Recognition of the intersectin-1 PH domain by an antibody Fv

The starting design was an antibody Fv set against strands and loops of the PH domain of human intersectin-1.

Target: KFLHSGKLYKAKSNKELYGFLFNDFLLLTQITKPLGSSGTDKVFSPKSNLQYKMYKTPIFLNEVLVKLPTDPSGDEPIFHISHIDRVYTLRAESINERTAWVQKIKAASE

Starting design: VH: EVQLVESGGGLVQPGGSLRLSCAASGFTFSNAAMNWVRQAPGKGLEWVGQILSKLYFYTTHYAESVKGRFTISRDDSKNSLYLQMNSLKTEDTAVYYCARINKKYPPGLYWGQGTTVTVSS VL: DIVMTQTPLSLSVTPGQPASISCKSSQSDDDDIDYDDLNWVLQKPGQSPQRLIYELDSRDSGVPDRFSGSGSGTDFTLKISRVEAEDVGVYYCMQDDDPWTFGQGTKLEIK

Here is the predicted structure of the unmutated complex.
Amino acid sequence: KFLHSGKLYKAKSNKELYGFLFNDFLLLTQITKPLGSSGTDKVFSPKSNLQYKMYKTPIFLNEVLVKLPTDPSGDEPIFHISHIDRVYTLRAESINERTAWVQKIKAASE
Amino acid sequence: EVQLVESGGGLVQPGGSLRLSCAASGFTFSNAAMNWVRQAPGKGLEWVGQILSKLYFYTTHYAESVKGRFTISRDDSKNSLYLQMNSLKTEDTAVYYCARINKKYPPGLYWGQGTTVTVSS
Amino acid sequence: DIVMTQTPLSLSVTPGQPASISCKSSQSDDDDIDYDDLNWVLQKPGQSPQRLIYELDSRDSGVPDRFSGSGSGTDFTLKISRVEAEDVGVYYCMQDDDPWTFGQGTKLEIK
């Protein structure tokens, strides 16, 4: 069941990702070149001209802990997803989006 | 303390088979992806493959140079990682390391002491 | 797959002098390296590899502060501010995304 999607960024490198949140996993993807290159058939509709490829393996939510930074007083909307094998440090587009991501991931992981 | 100990290396003829083992301790083995890395004599490090945790259905990935010939498996009840090597070639001669990267806090990259495989007639 | 290219492949340094090792990743829309995945590994003579730097510029526990990592884009650098005799060995840059890939190695020697 689809719950939420949107742009996310890797906090250190600023690599642009696109997250797709489902009820049991979070999929982080990368947006690739516009339509017109080879290999575009799996892409979301011609309207968007966008392709997505997986960034890492899916993050299953039954093994997830979502955290805010130790000092959230900064103006960067950063949050952490602690999974069994690694921690993802991500930046949302805004503080409001960070709140939405954190709340929805927490709710889905219950 | 994390500890990885490889065993099972030896001399084998081309076309032969050999099975390597890696005994793990000091961490929750069942939660970790595990890797094999090899180093031919006088050469650099080369990733061989990996096996993911039970959460990811023990999915395996292999370097092209070994795909179809090598099989990685694990037994979480014995904290053990295995590498079954079939159809061995002289270019498979190397020291084989099991390795684990921990990207949670505190991070670490852990290696065993290695086990030597020599493929020669 | 990502190709990691190191230069130089061999380096001979007078004790107390600085050393610098370069690592370049191949550029590809599908294979971009993440700084979180960049590591520097040292293999001293007769030993298993040991990591010095992770996540581009973070030192592993116990690694002296004379070792530093840096970089941006596809260009990464390991610097040793003052080389000591114990620093001899082969240095590899390594990215730990799937599949793991290593540079060719840089052999550091004391002259």
């Amino acid at each position: 069941k689809f719950l939420h999607s949107g742009k996310l960024y890797k906090a250190k490198s600023n690599k642009e990702l696109y997250g797709f949140l489902f009820n049991d996993f979070l999929l982080l993807t990368q947006i690739t070149k516009p339509l017109g290159s080879s290999g575009t058939d799996k892409v979301f509709s011609p309207k968007s001209n966008l392709q997505y490829k997986m960034y890492k393996t899916p993050i299953f939510l039954n093994e997830v802990l979502v955290k805010l930074p130790t000092d959230p007083s900064g103006d960067e909307p950063i949050f952490h997803i602690s999974h069994i094998d690694r921690v993802y440090t991500l930046r949302a587009e805004s503080i409001n989006e960070r709140t939405a991501w954190v709340q929805k991931i927490k709710a889905a992981s219950e | 303390e994390v500890q990885l100990v490889e065993s099972g290396g030896g001399l084998v003829q081309p076309g032969g088979s050999l099975r390597l083992s890696c005994a793990a301790s000091g961490f929750t083995f069942s939660n970790a992806a595990m890797n094999w890395v090899r180093q031919a004599p006088g050469k650099g490090l080369e990733w061989v493959g990996q096996i993911l945790s039970k959460l990811y259905f023990y999915t395996t990935h292999y370097a092209e140079s070994v795909k179809g010939r090598f099989t990685i498996s694990r037994d979480d009840s014995k904290n053990s990682l295995y590498l079954q090597m079939n159809s061995l070639k002289t270019e498979d001669t190397a020291v084989y390391y099991c390795a684990r990267i921990n990207k949670k806090y505190p991070p670490g990259l852990y290696w065993g002491q290695g086990t030597t495989v020599t493929v020669s007639s | 797959d990502i190709v990691m290219t190191q230069t130089p492949l061999s380096l001979s340094v007078t004790p107390g002098q600085p050393a610098s090792i370069s690592c370049k990743s191949s550029q590809s829309d599908d294979d971009d390296i993440d700084y979180d995945d960049l590591n520097w590994v040292l293999q001293k003579p007769g030993q298993s590899p040991q990591r010095l730097i992770y996540e581009l510029d973070s030192r592993d526990s116990g690694v002296p502060d004379r070792f530093s990592g840096s970089g941006s884009g596809t260009d990464f650098t390991l610097k040793i501010s003052r080389v000591e005799a114990e620093d001899v060995g082969v240095y590899y840059c390594m990215q730990d995304d799937d599949p793991w890939t290593f540079g060719q190695g840089t052999k550091l020697e004391i002259k």

All structures and binding outcomes were computed predictions, not measurements. Numbering is sequential along each chain; binder residues are marked heavy or light, and all others belong to the target.

Heavy Leu55 and Tyr56 lay against target Phe60, while heavy Lys104 ran along the segment from Ser82 to Arg86. The light chain met a basic surface, its aspartates forming salt bridges with target Lys10, Lys12, Lys56 and Arg86. Each mutant was compared with the template, the best design up to that point.

1. Light I33V shortened a CDR-L1 residue with no lasting target contact. This form was predicted to grip the target about as tightly as the template. Valine also stayed clear, so the lost methylene probably mattered little.

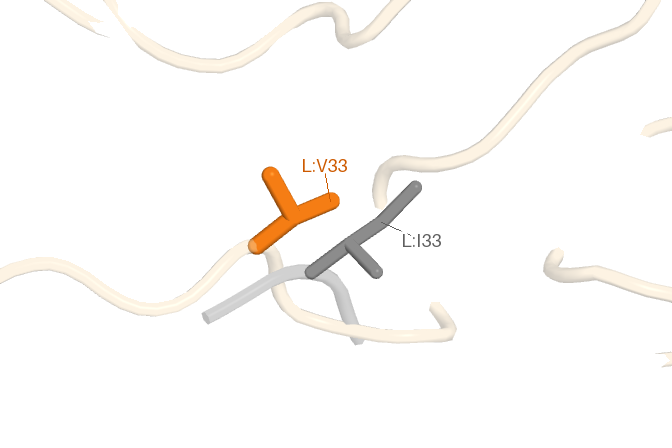
Light I33V, with the old side chain gray and the new orange; target residues, blue in other close-ups, are too distant to appear. In every panel, a dashed line is a polar contact in that particular model; only those that persist from model to model count as bonds in the text.

2. Heavy L55N replaced the CDR-H2 leucine resting on Phe60 and Glu63. For this mutant, we would expect weaker binding than the template's. Asparagine hydrogen-bonded to Glu63 but left Phe60, suggesting that the polar bond could not repay the lost hydrophobic contact.

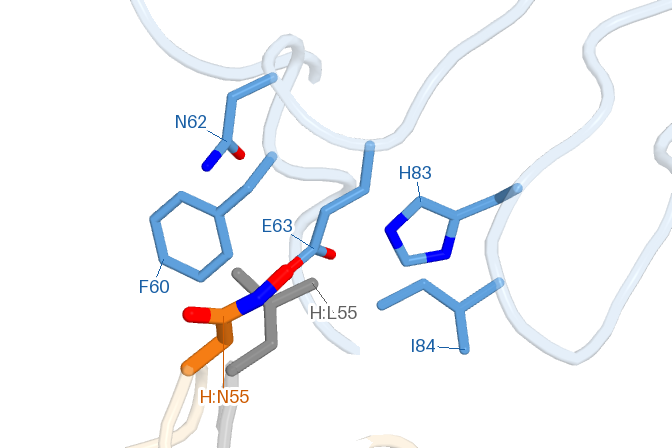
Heavy L55N beside target Phe60, Glu63 and Ile84.

3. Light Y35D removed a CDR-L1 ring lying against Lys12 and Ser13. The edit left modelled binding essentially as it was. Aspartate kept those neighbours and bonded to Lys10 and the Ser13 backbone, gains perhaps offset by the cost of desolvating a charge.

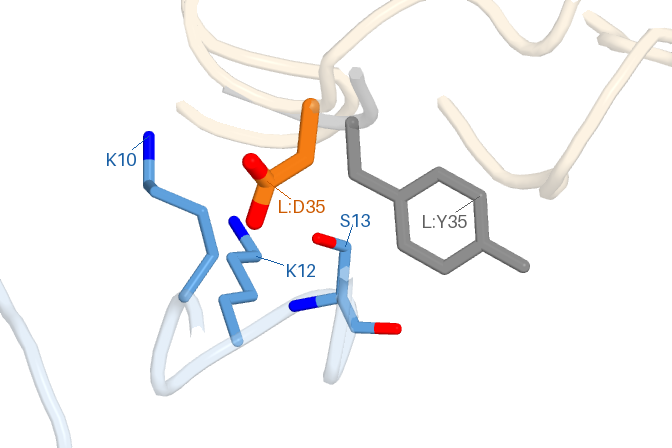
Light Y35D beside target Lys10, Lys12 and Ser13.

4. Heavy K104L altered the CDR-H3 lysine that hydrogen-bonded to Ser82 and the His83 backbone. Predicted binding afterwards was about the same. Leucine lost these bonds but still lay along Ile84 to Arg86, so nonpolar contact apparently sufficed.

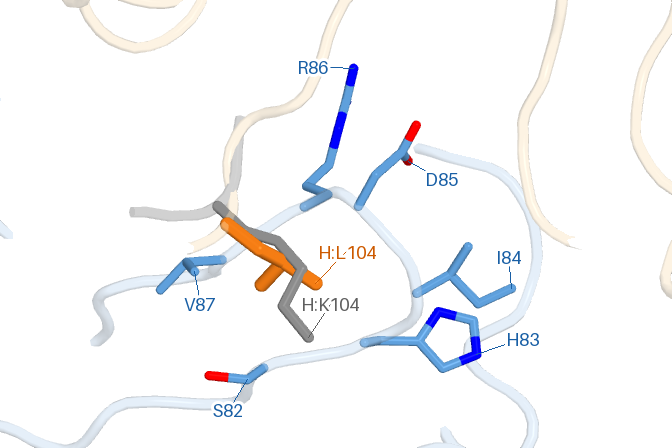
Heavy K104L along target Ser82 to Val87.

5. Heavy K104R exchanged the same lysine, beside Ser82 to Arg86, for another cation. The arginine form was computed to hold on about as firmly. It bonded to the His83 and Ile84 backbones and kept the packing, plausibly standing in for lysine.

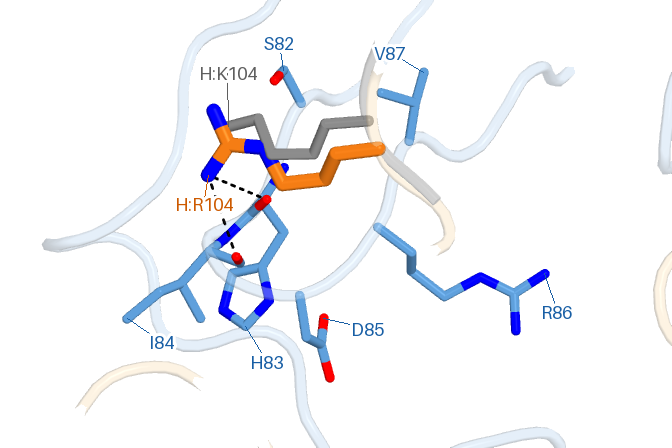
Heavy K104R along target Ser82 to Val87.

6. Heavy K103H and K104Y replaced the lysines touching Arg86, while light I33N changed a noncontacting residue. We would expect this mutant to bind more weakly than the template. Both new heavy residues made backbone bonds to Asp85, the tyrosine lost contact with His83, and light Asn33 grazed Lys15. Rings may suit this loop poorly, but no edit was isolated.

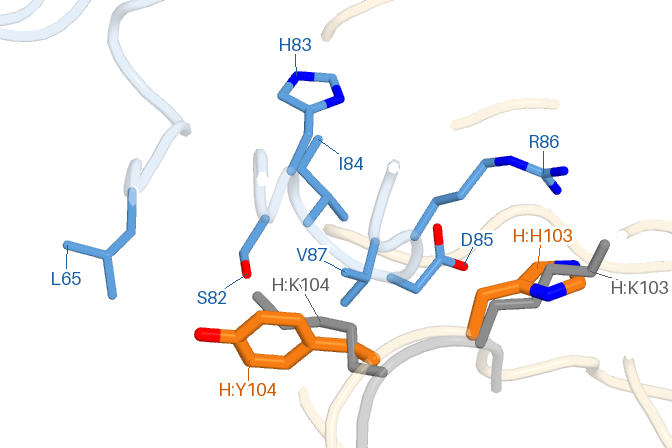
Heavy K104Y and K103H near target Leu65 and Ser82 to Val87.

7. Heavy L52R, at a CDR-H2 position brushing Thr57, accompanied heavy K104L, beside Ser82 to Arg86. Together they left predicted binding roughly unchanged. Arginine remained peripheral and leucine again covered Ile84 to Arg86, consistent with its neutral effect alone.

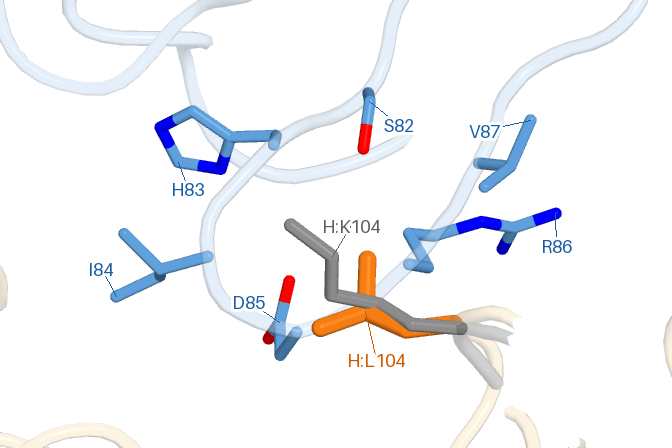
Heavy K104L beside target Ser82 to Val87.

8. Heavy A33T enlarged a CDR-H1 alanine that made no persistent contact. Computed binding after the edit was stronger, and this mutant became the template. Threonine only just reached Asp85, and light Asp37 lost its salt bridge to Arg86, so the contacts did not explain the gain.

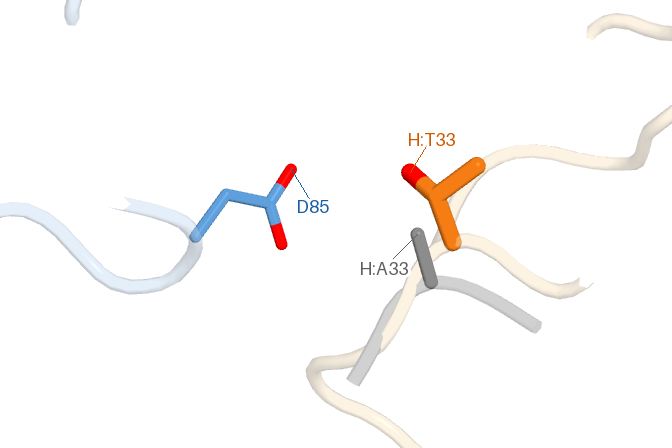
Heavy A33T near target Asp85.

9. Heavy N31W replaced a CDR-H1 asparagine at the fringe of Ile84 and Asp85. The tryptophan form was predicted to grip less tightly. Its ring settled on Ile84 while heavy Leu55 lost that contact, suggesting competition for one small hydrophobic patch.

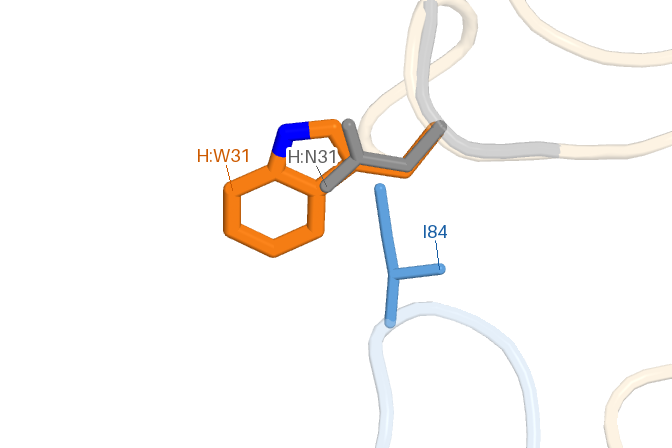
Heavy N31W beside target Ile84.

10. Heavy K103Y removed a positive charge lying against the likewise positive Arg86. Here we would expect binding to be probably weaker than the template's. Tyrosine hydrogen-bonded to Arg86 and touched Asp85, which heavy Lys104 no longer did. Disturbing the loop may have outweighed any relief from repulsion.

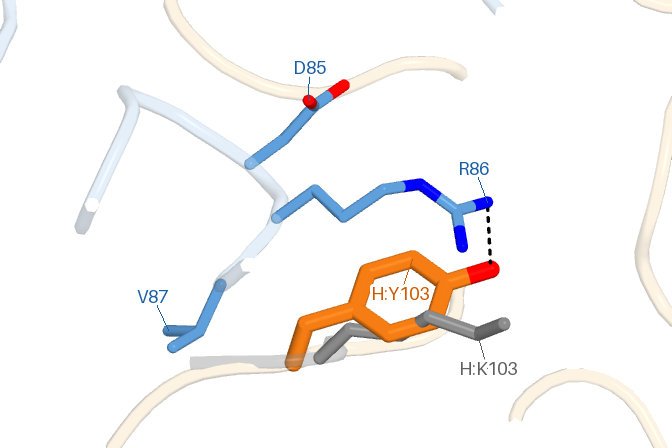
Heavy K103Y beside target Asp85, Arg86 and Val87.

11. Heavy N31D, K103F and K104L changed the asparagine skirting Ile84 and Asp85 and the lysines along His83 to Arg86. The combination weakened modelled binding. Phenylalanine met Asp85 and Arg86, leucine retained only Ile84, and aspartate remained marginal. Since heavy K104L had been tolerated earlier, suspicion fell on the other edits.

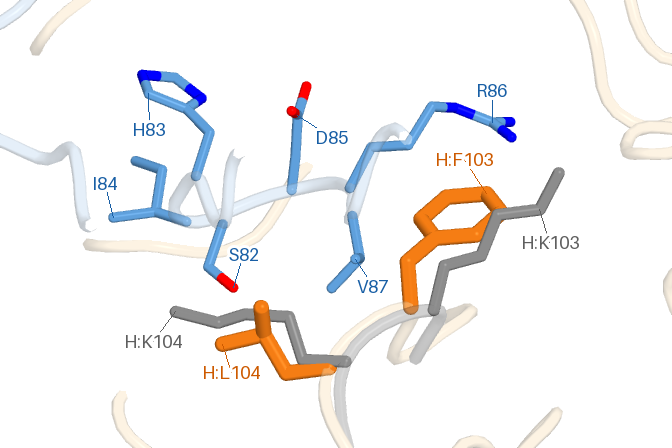
Heavy K104L and K103F along target Ser82 to Val87.

12. Light D29E lengthened a CDR-L1 acid that had no regular target partner. Expected binding afterwards was about the same. Glutamate merely brushed Lys33, presumably too lightly to matter.

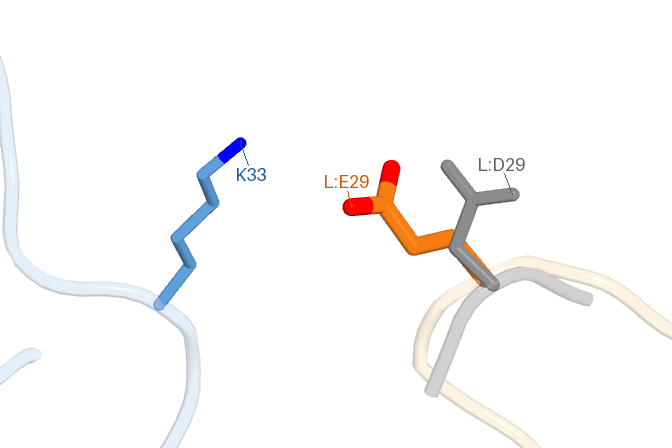
Light D29E near target Lys33.

13. Heavy L52R, at the edge of Thr57, was paired with light D29E, at the unengaged aspartate. This form was predicted to grip about as tightly as the template. Arginine stayed marginal, while glutamate formed a salt bridge with Lys33 and a hydrogen bond with Ser38. Competition from water may make such outlying bonds worth little.

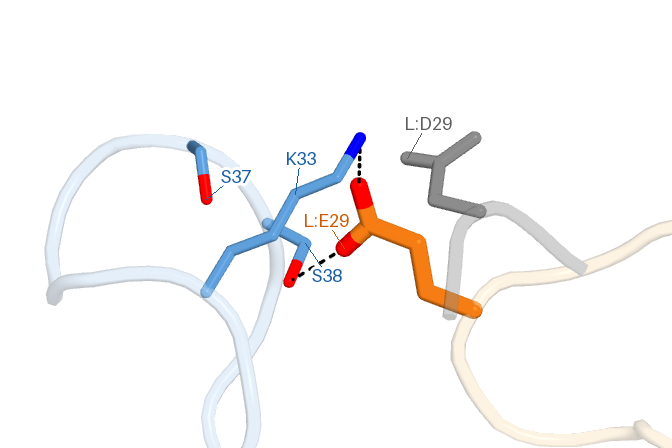
Light D29E near target Lys33, Ser37 and Ser38, with the old binder overlaid on the new pose.

14. Light D31E extended an acid bonded to Gln30 and Lys53, and light S58D charged a CDR-L2 position grazing Lys12. For this mutant, we would expect weaker binding, though with some doubt. Glutamate kept the same partners and aspartate bridged to Lys12, leaving no evident cause for a loss.

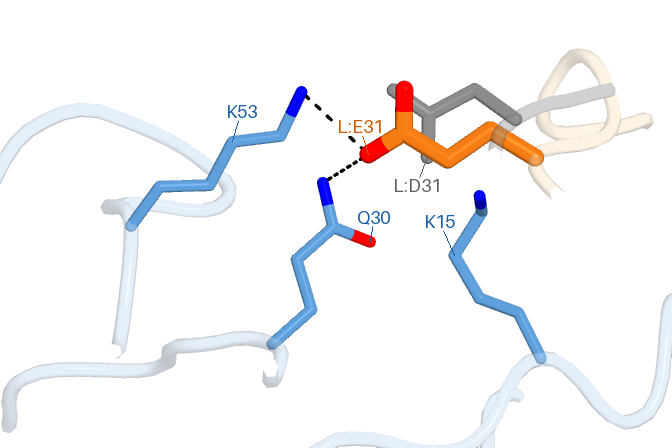
Light D31E beside target Lys15, Gln30 and Lys53.

15. Heavy L55V, Y56L and K104P replaced the leucine on Phe60 and Ile84, the tyrosine on Thr57, Pro58, Phe60 and His83, and the lysine along His83 to Arg86. These edits greatly weakened predicted binding. Both CDR-H2 residues left Phe60, the hydrogen bond to the Pro58 backbone vanished, and proline lost His83. Loss of the aromatic packing was a likely cause, although proline may also have strained CDR-H3.

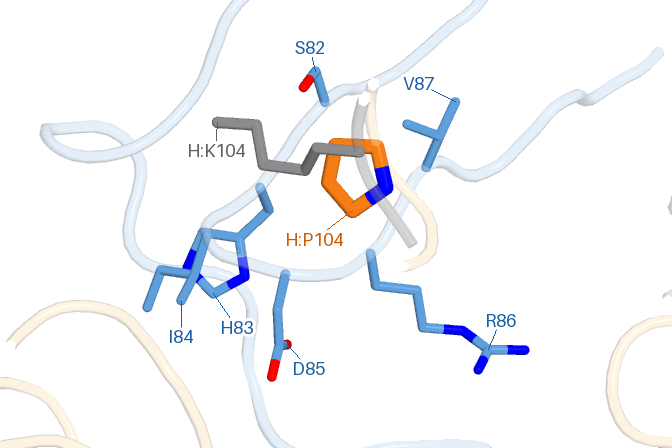
Heavy K104P along target Ser82 to Val87.

16. Heavy Y105R in CDR-H3 and light D29E changed residues without stable contacts, while light Y35I replaced the ring on Ser13. Computed binding after these edits was stronger, and all passed into the template. Isoleucine kept Ser13 and the others remained unengaged, but heavy Lys103 gained a backbone bond to Val87 and light Glu55 closed against Lys12. The loops may have seated better, though no single edit could be credited.

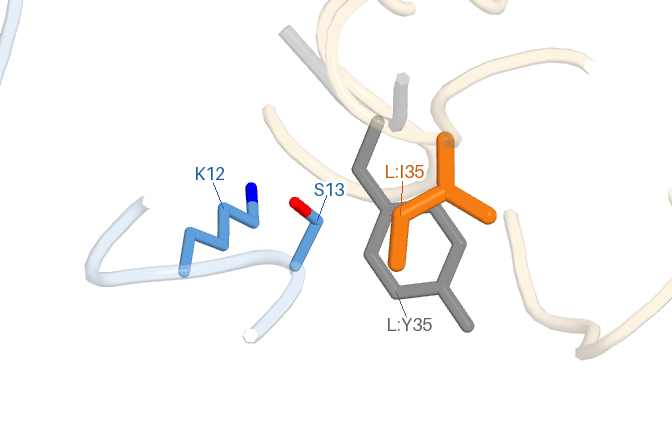
Light Y35I beside target Lys12 and Ser13.

17. Heavy R105L replaced the new, noncontacting arginine, and light D31E lengthened the acid paired with Lys53. This form was predicted to grip more tightly and became the template. Glutamate switched to Lys15, leucine stayed off the target, and heavy Tyr56 gained a hydrogen bond to Thr57. Shedding positive charge near a basic target may have helped; light D31E had brought no gain in mutant 14, so its share was uncertain.

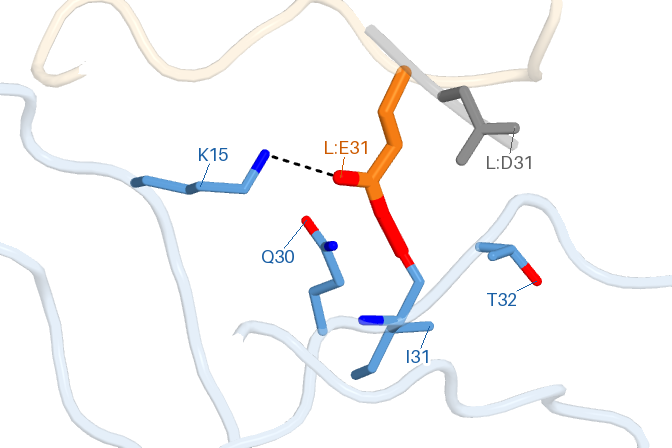
Light D31E near target Lys15, Gln30 and Thr32, with the old binder overlaid on the new pose.

18. Heavy L52N altered the leucine brushing Thr57, light E31T removed the partner of Lys15, and light D34M replaced an aspartate engaging Lys10, Ser13, Lys15 and Tyr55. We would expect this mutant to bind far more weakly than the template. None of the new residues held a contact, and heavy Tyr56 lost its packing against Pro58. Stripping carboxylates from the lysine-rich patch was the likeliest cause.

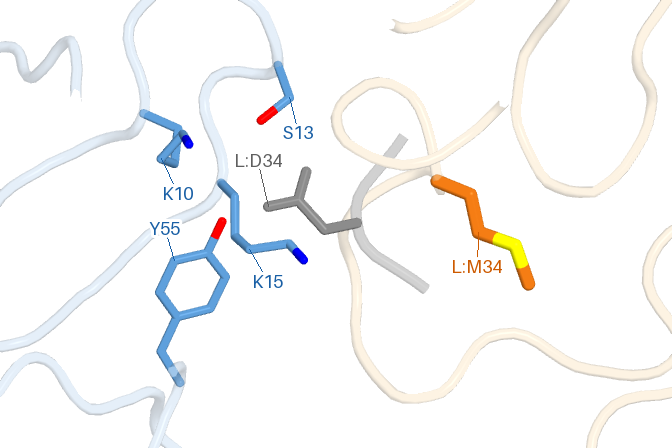
Light D34M near target Lys10, Ser13, Lys15 and Tyr55.

The best design was mutant 17, carrying heavy A33T and Y105L and light D29E, D31E and Y35I. It was predicted to bind far better than the starting design, with moderate confidence in the modelled interface.

Final design: VH: EVQLVESGGGLVQPGGSLRLSCAASGFTFSNATMNWVRQAPGKGLEWVGQILSKLYFYTTHYAESVKGRFTISRDDSKNSLYLQMNSLKTEDTAVYYCARINKKLPPGLYWGQGTTVTVSS VL: DIVMTQTPLSLSVTPGQPASISCKSSQSEDEDIDIDDLNWVLQKPGQSPQRLIYELDSRDSGVPDRFSGSGSGTDFTLKISRVEAEDVGVYYCMQDDDPWTFGQGTKLEIK

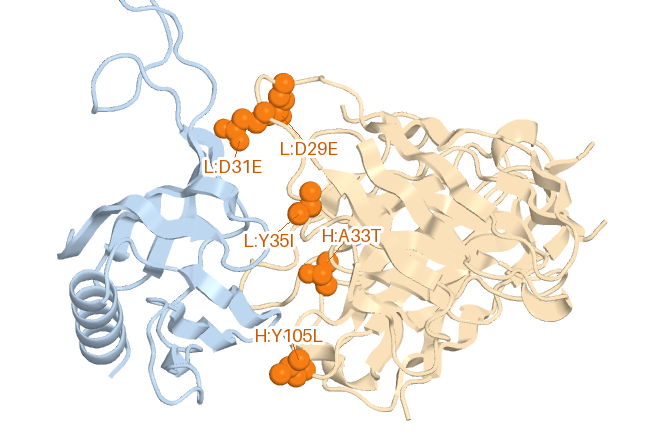
The final complex, with the target pale blue, the binder pale orange and side chains changed from the start as orange spheres.

The predictions favored an acidic light chain facing the target's lysines: light Asp34 and Asp36 at Lys10, light Glu31 at Lys15, light Asp57 at Lys12, and light Asp37 and Asp97 at Lys56. Around target Phe60 they favored hydrophobic heavy Leu55 and aromatic heavy Tyr56. Threonine was preferred to alanine at heavy 33, heavy 104 accepted lysine, arginine or leucine, and light 35 needed no ring. Heavy Leu105 and light Glu29, Glu31 and Ile35 appeared in improvements only in combination.

The predictions disfavored asparagine at heavy 55, tryptophan at heavy 31, and combinations that uncovered Phe60 or removed the acids at light 31 and 34. Every mutant with a ring at heavy 103 fared worse or probably worse, and an added salt bridge was not in itself a sign of stronger predicted binding.